Client: Which surface does this nanobody cover on its target, the ATP synthase epsilon chain from Clostridia?

The target sequence is: MTKVGVFVNSFNLKIVTLDGIEYEGDALSVVARTTSGDVCILKNHANYVAPIEVGKIKIKETDKEKVGACAGGFISVLNNNVRIVATTFEFSEDIDTDRANKAKIKAEKRLLEDKNSKMAEIKLKKALLRLEVSQKK

The starting nanobody is: QVQLVESGGGLVRPGGSLRLSCAASGSSDGLNRMGWYRQAPGKQRELVARINTTGSAKYADSVKGRFTISRDNAKNAVYLQMNSLKPEDTAVYYCNAYDYDGLPSEYWGQGTQVTVSS

The predicted pose of the binder on its target:
């Protein structure tokens, strides 16, 4: 008997910010938060473009999973090429937990002083995301 | 209001080394990118190096392999180790920082002189 073909179930994923390429590689899946809920992209996903919100990005590779904090942006799928353009992006292992906790505390204090501060709400949301992501391995 | 203060400039002979430091003061908990630009007499200001909160750095081609940027997130400080200095590195070096987490804001230091001369 002859073994016929080994299917590659990966697609090229690239994550870019104003700082350049944050990730480029072959992924089995990527999950992002859109305004309509989470979207999971697999190989051969239809062409797709959506804004993404402040939220987790989960990347499954052959041997491991990676989680990152995304401060919003866009996801596009074109002919099995998946691109994420983000304001900021940080993998869980790269997050400075002490810095994120200080930002959380400062934003919480600001909201006690001015409950309608949109700046403090945004900073709190991003700090809480970073703390949540930093707990993943 | 964020203020950036540079230090470590000076006069050095060709082949020598200097270490620049820049510390942020004020409400600086959101600085996502920090870096160094330089401006030589009669030239436009140019990027030397920049670094984000995760330690990802970029360098101008003219300084790759000689300069190293680093940052201390706890202190909101950025450093530039300059080795193998050449006369063409003579310039005013400016610290730069950017906050993307709230309303986007850009900050500049007043600059520190670096002179490489025999």
């Amino acid at each position: 008997m002859t073994k016929v073909g080994v299917f590659v179930n990966s697609f090229n994923l690239k994550i870019v910010t104003l700082d350049g390429i944050e990730y480029e590689g072959d992924a089995l899946s990527v999950v992002a938060r859109t305004t309509s809920g989470d979207v999971c992209i697999l190989k051969n996903h239809a062409n797709y473009v959506a804004p993404i919100e402040v939220g987790k990005i989960k990347i499954k590779e052959t041997d491991k999973e990676k989680v990152g904090a995304c401060a919003g942006g866009f996801i596009s799928v074109l002919n099995n090429n998946v691109r994420i353009v983000a304001t900021t992006f940080e993998f869980s292992e790269d997050i400075d937990t002490d810095r994120a906790n200080k930002a959380k505390i400062k934003a919480e204090k600001r909201l006690l002083e001015d409950k309608n501060s949109k700046m403090a709400e945004i900073k709190l949301k991003k700090a809480l995301l970073r703390l949540e992501v930093s707990q993943k391995k | 209001q964020v203020q950036l203060v540079e230090s470590g400039g000076g006069l050095v002979r060709p082949g020598g080394s200097l270490r620049l430091s820049c510390a942020a003061s004020g409400s600086s908990d959101g600085l996502n990118r920090m870096g160094w630009y330089r401006q030589a007499p009669g030239k436009q200001r140019e990027l030397v190096a920049r670094i984000n909160t995760t330690g990802s750095a970029k360098y101008a081609d003219s300084v790759k392999g000689r300069f190293t940027i680093s940052r201390d997130n706890a202190k909101n400080a950025v450093y530039l180790q300059m080795n193998s200095l050449k006369p063409e590195d003579t310039a005013v070096y400016y610290c730069n920082a950017y906050d993307y987490d709230g309303l986007p804001s850009e900050y500049w230091g007043q600059g520190t002189q670096v002179t490489v001369s025999s």

Consultant: It spans an acidic loop, a nearby threonine and a helical face rich in arginine and lysine. The binder's R33 forms a salt bridge with target D19, and its Y100 rests on T88. On the target's helices, R99, K106 and K123 meet binder D29, R130 pairs with binder D101, and M119 supports binder L103. Numbering runs sequentially along each chain, without an antibody scheme. All structures and binding outcomes here are computed, not measured.

Client: What does G30→S do in CDR1, where the glycine only grazes target R99?

Consultant: The swap is computed to be favorable and is kept. S30 hydrogen-bonds to R99 through its backbone, and binder T53 also settles against R99, while binder D29 gives up its bonds to R99 and K123. Serine is less flexible than glycine and may steady this loop arrangement.

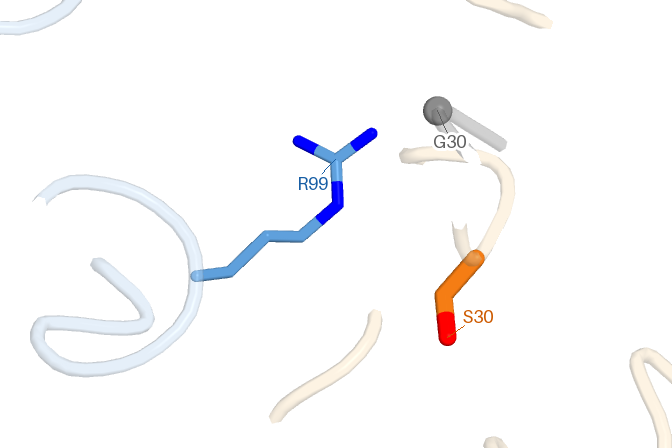
G30→S beside target R99, with the old binder laid onto the new pose, the old side chain gray, the new one orange and the target blue. Dashes in these pictures mark polar contacts in a single prediction; only those that persist from model to model count as bonds in the text.

Client: Binder N32 lightly touches target R99 and R130. How does N32→D fare?

Consultant: It is strongly disfavored by the calculation against the best design so far. No reliable pose emerges, so there are no contacts to interpret. Possibly another negative charge sits poorly among the binder's own aspartates.

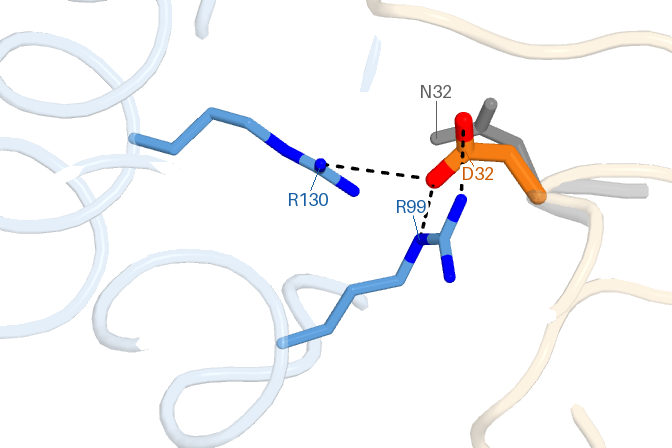
N32→D with target R99 and R130.

Client: In CDR2, T54 lies against target D96. What about T54→I?

Consultant: This design is superior by the score, so I54 is carried forward with S30. Isoleucine reaches target D94 as well as D96, although binder T53 no longer rests on D96 or R99. The larger nonpolar side chain probably covers this stretch better, since even acidic residues offer carbon atoms to lean on.

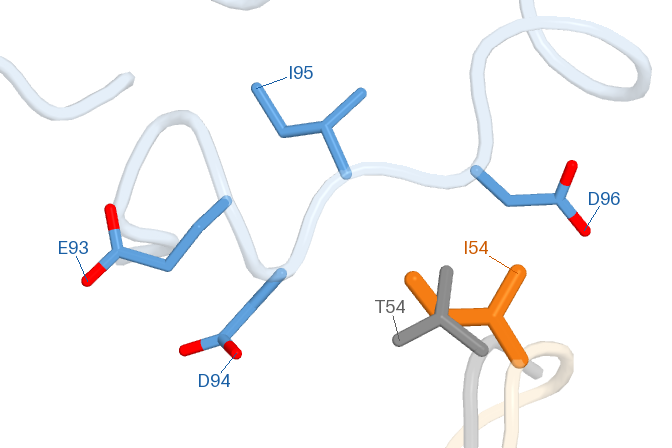
T54→I with target E93, D94, I95 and D96.

Client: With I54 in place, what happens to N32→D? The asparagine still skims target R99 and R130.

Consultant: It is computed to be highly unfavorable. D32 makes only a glancing contact with R99, and salt bridges disappear between binder D29 and target K106 and between binder D101 and both arginines. The added charge seems to disturb existing pairs without supplying its own.

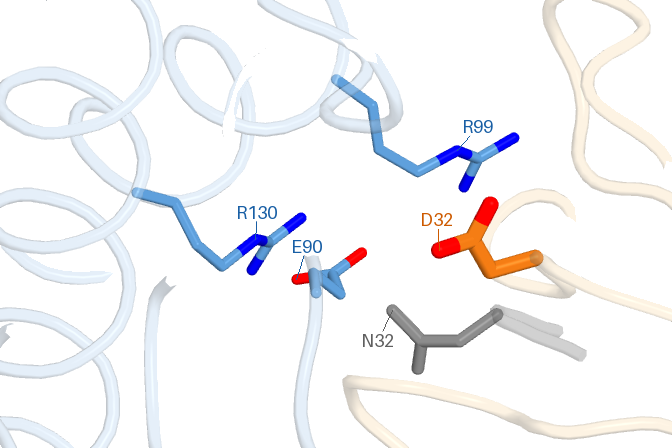
N32→D with target E90, R99 and R130.

Client: And the opposite charge beside those two arginines, N32→R?

Consultant: That design is far inferior by the score, and N32 stays. The binder cannot be placed with confidence. A long, positive side chain plausibly suffers both crowding and repulsion there.

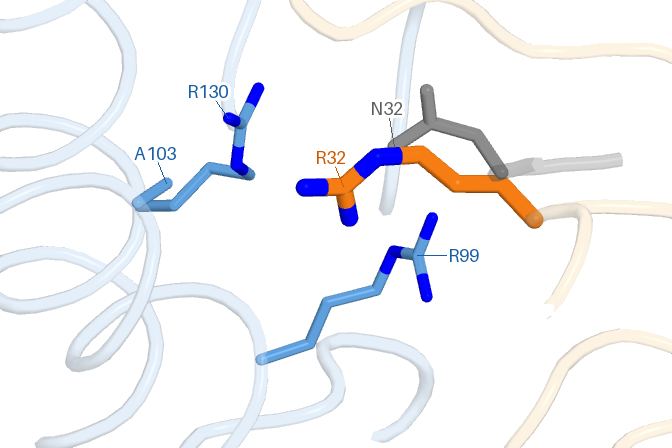
N32→R with target R99, A103 and R130.

Client: Binder I54 sits against target D94 and D96. What comes of I54→V?

Consultant: The calculation disfavors it. Valine keeps both contacts and binder T53 regains its packing against D96, but the binder loses hydrogen bonds from Y37 to target D19 and from N52 to the D94 backbone, plus the salt bridge from R50 to E22. Isoleucine's extra carbon may help seat that whole side of the binder.

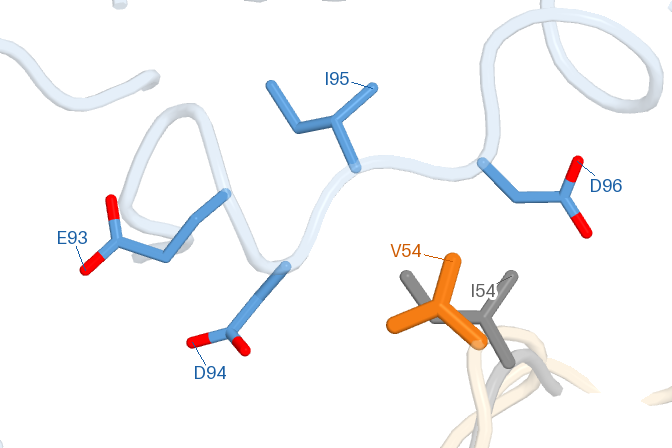
I54→V with target E93, D94, I95 and D96.

Client: What if the same isoleucine, resting on those two aspartates, is swapped by I54→K?

Consultant: The result is computed to be very unfavorable, so I54 remains. Lysine could in principle pair with the acids, yet no dependable pose appears. Taken with threonine and valine, this suggests that the position rewards nonpolar bulk of a particular shape more than complementary charge.

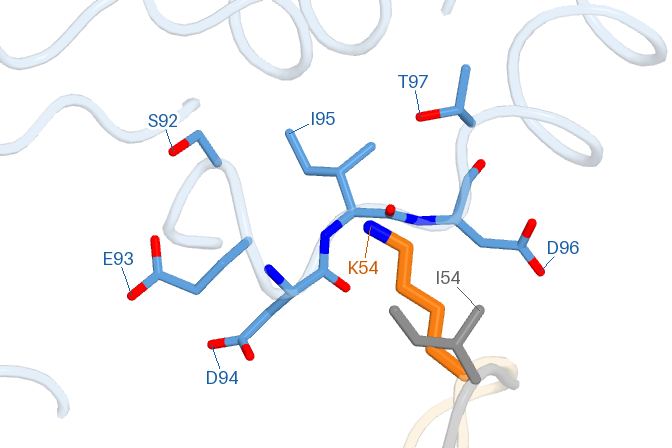
I54→K laid onto the earlier design's pose, with target residues S92 through T97.

Client: R50 in CDR2 presses against target D19 and forms salt bridges with D19 and E22. How does R50→S compare?

Consultant: It is inferior by the score to the best design so far. Serine hardly reaches D19, both bridges go, and binder Y98 shifts from target T88 to L18. Arginine's length and charge are probably what let it engage both acids.

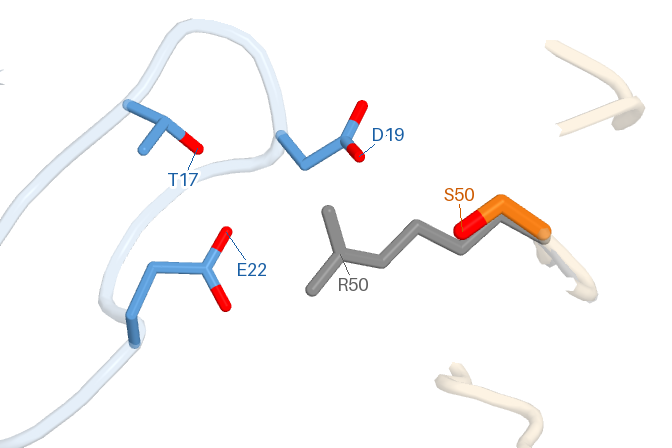
R50→S with target T17, D19 and E22.

Client: In CDR3, Y100 lies across target T88 and E90 and hydrogen-bonds to E90. What does Y100→V do?

Consultant: It is heavily disfavored by the calculation. Valine retains only T88. Binder K58 also loses its salt bridge to target E22, and binder L103 leaves I122, though other contacts form with target R99 and D19. A short, branched side chain apparently cannot span the surface that the ring covers.

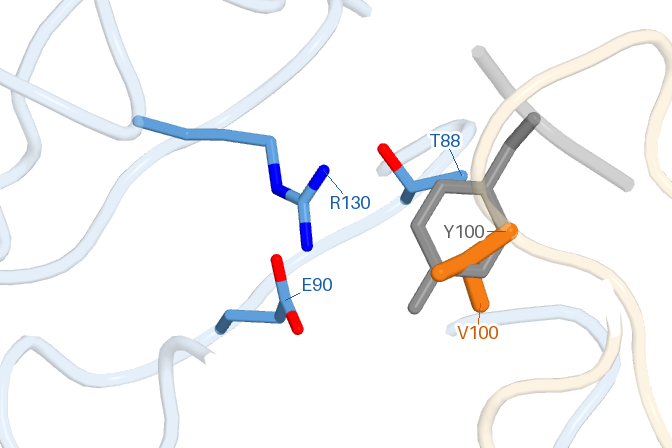
Y100→V with target T88, E90 and R130.

Client: S56 in CDR2 hydrogen-bonds to target D94. What about S56→D?

Consultant: By the score it is much inferior, and it yields no trustworthy pose. The likely cause is that a neutral hydrogen-bond partner becomes a negative charge facing another negative charge.

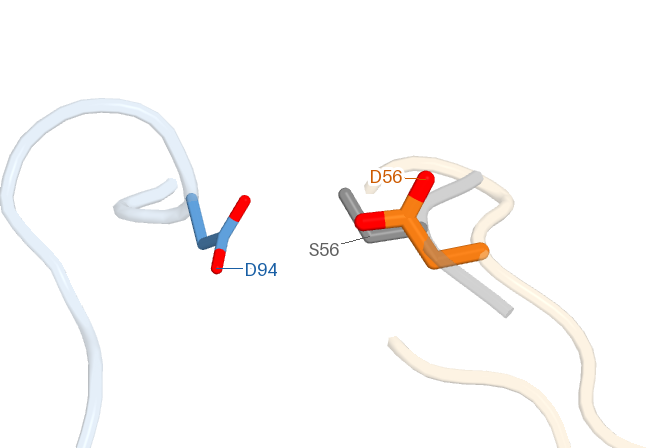
S56→D with target D94.

Client: L31 in CDR1 just brushes target R99. How does L31→F turn out?

Consultant: It is favored by the calculation, and F31 joins S30 and I54 in the best design so far. Phenylalanine also just brushes R99, so the contacts do not explain the gain.

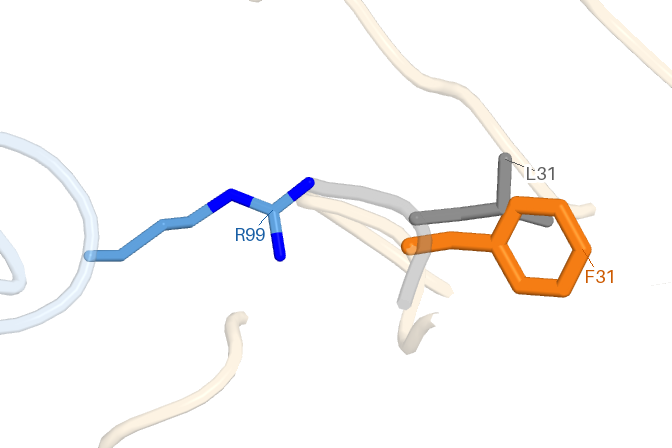
L31→F with target R99.

Client: Now that F31 is its neighbor, how does N32→D fare? N32 still has only faint contact with target R99 and R130.

Consultant: The swap is computed to be unfavorable, though less severely than before. D32 now forms a salt bridge with R99, binder R33 gains one with target E22, and binder D101 meets K123. However, binder D99 loses its bridge to R99, Y100 its hydrogen bond to E90, and S56 its packing against D94. The new acid may simply compete for an arginine that already has partners.

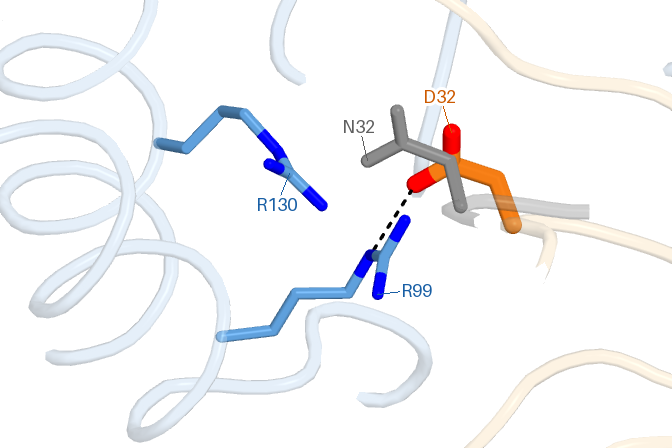
N32→D with target R99 and R130.

Client: Back at binder Y100, with its ring on target T88 and E90 and its hydrogen bond to E90, what does Y100→N give?

Consultant: A design that is inferior by the score. Asparagine hydrogen-bonds to target T88 and K126, and binder T53 meets R99, but the ring's packing and the E90 bond are gone. As with valine, the smaller residue seems unable to replace tyrosine's broad contact.

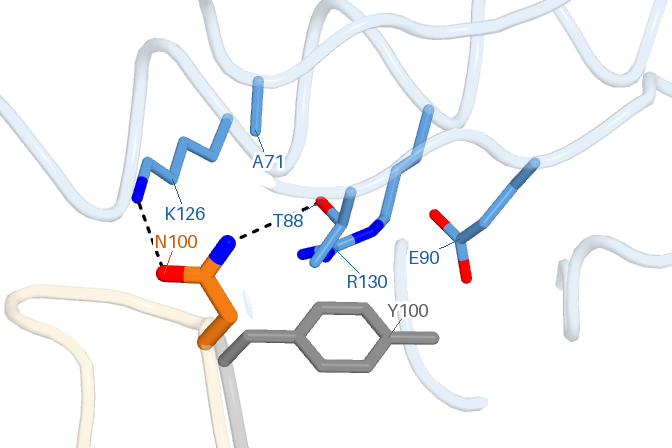
Y100→N with target T88, E90, K126 and R130.

Client: Y98 in CDR3 also leans on target T88. What about Y98→R?

Consultant: It is about level by the score, so Y98 stays. Arginine lies against target L18 and D19, forms a salt bridge with D19 and hydrogen-bonds to the T87 backbone. Elsewhere, among other shifts, binder R33 gains a bridge to target E22 while Y100 loses its bond to E90. The gains and losses appear to cancel.

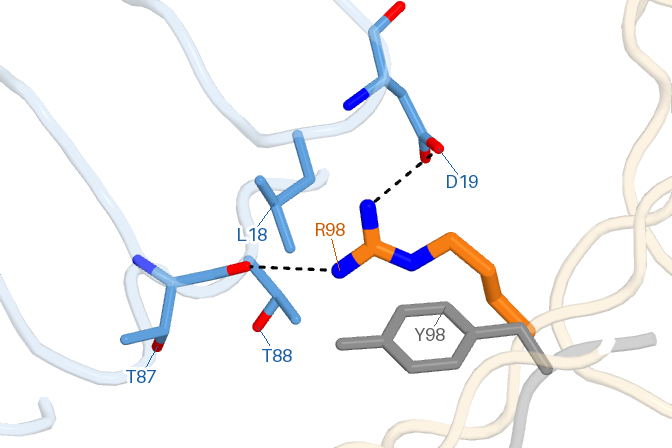
Y98→R with target L18, D19, T87 and T88.

Client: D101 in CDR3 forms salt bridges with target R99 and R130. What is the effect of D101→Y?

Consultant: It is computed to be strongly unfavorable, with no credible placement of the binder. Tyrosine removes the charge that pairs with both arginines and adds a bulky ring, and either change could be responsible.

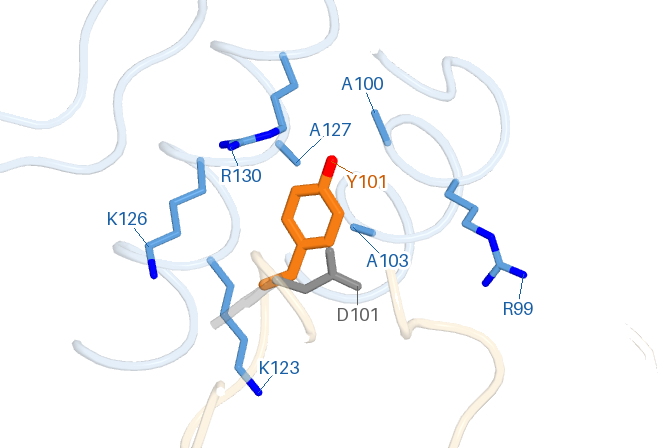
D101→Y with target R99, K123, K126 and R130.

Client: Binder S30 now hydrogen-bonds to target R99 through both backbone and side chain. What happens on reverting it, S30→G?

Consultant: The calculation is essentially indifferent, and S30 is retained. Glycine scarcely contacts R99, but binder D29 recovers its backbone bond to that arginine, which may compensate. Serine's earlier advantage thus seems to depend on the surrounding sequence.

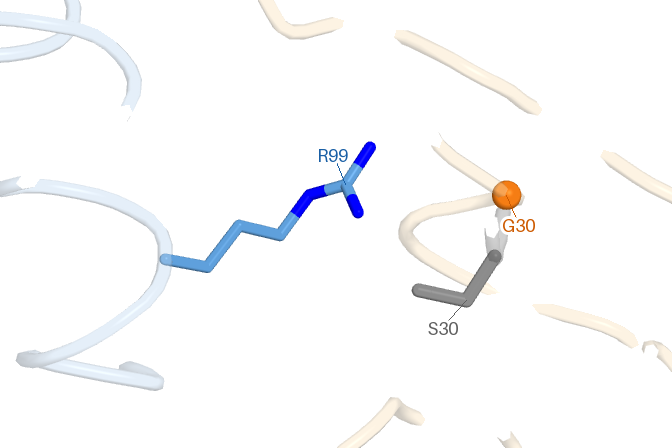
S30→G with target R99.

Client: And S30→A, starting from the same serine bonded to target R99?

Consultant: That is computed to be roughly neutral, and the best design so far is unchanged. Alanine keeps the backbone bond, while binder E106 comes near the like-charged target D19. The serine hydroxyl appears to contribute little.

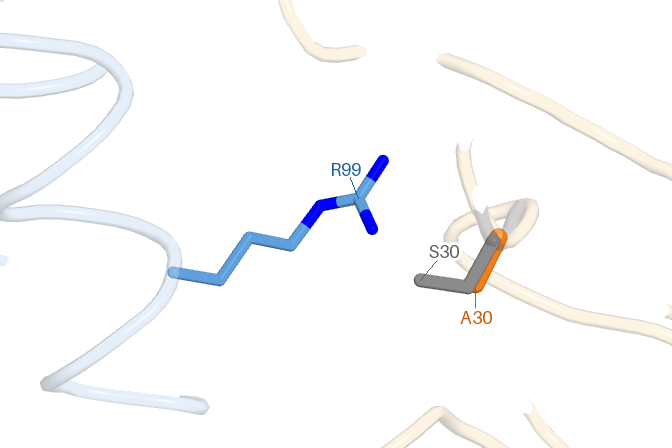
S30→A with target R99.

Client: Which design comes out best overall?

Consultant: The one carrying G30→S, L31→F and T54→I. It is far superior to the start by the score, although its predicted interface is only moderately confident.

Its sequence is: QVQLVESGGGLVRPGGSLRLSCAASGSSDSFNRMGWYRQAPGKQRELVARINTIGSAKYADSVKGRFTISRDNAKNAVYLQMNSLKPEDTAVYYCNAYDYDGLPSEYWGQGTQVTVSS

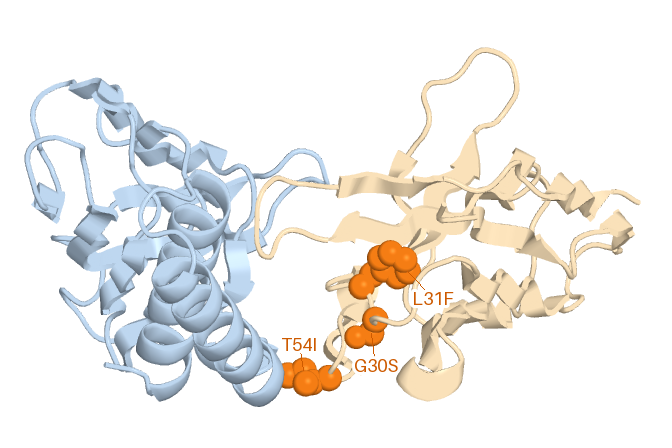
The whole final complex, with the target pale blue, the binder pale orange and the side chains from G30→S, L31→F and T54→I as orange spheres.

Client: So what does this target want from a binder?

Consultant: The predictions favor matching each patch separately. On the basic helices, they favor CDR3 acids: binder D101 pairs with target R99 and R130, and binder D99 with R99. Nearby, the binder's G102 backbone bonds to K126 and its L103 covers M119 and I122, though no swap tests D99, G102 or L103. At target D19 and E22, they favor a long, positive side chain at binder position 50, accompanied in the model by R33, K58 and the framework residues Y37 and L47.

Over target T88 and E90, the preference is for tyrosine at binder position 100. Along target D94 and D96, it is for isoleucine at 54 and a small, neutral hydrogen-bonding residue at 56. In CDR1, phenylalanine is favored at 31 for reasons that remain unclear, and neutral asparagine at 32. Position 30 accepts serine, alanine or glycine once the other swaps are present, and 98 accepts tyrosine or arginine.

The predictions argue against a charge of either sign at 32, valine or lysine at 54, an acid at 56, smaller residues at 50 or 100, and tyrosine in place of D101. They favor preserving the salt bridges of R50 and D101 over adding a charge merely because an opposite one lies nearby.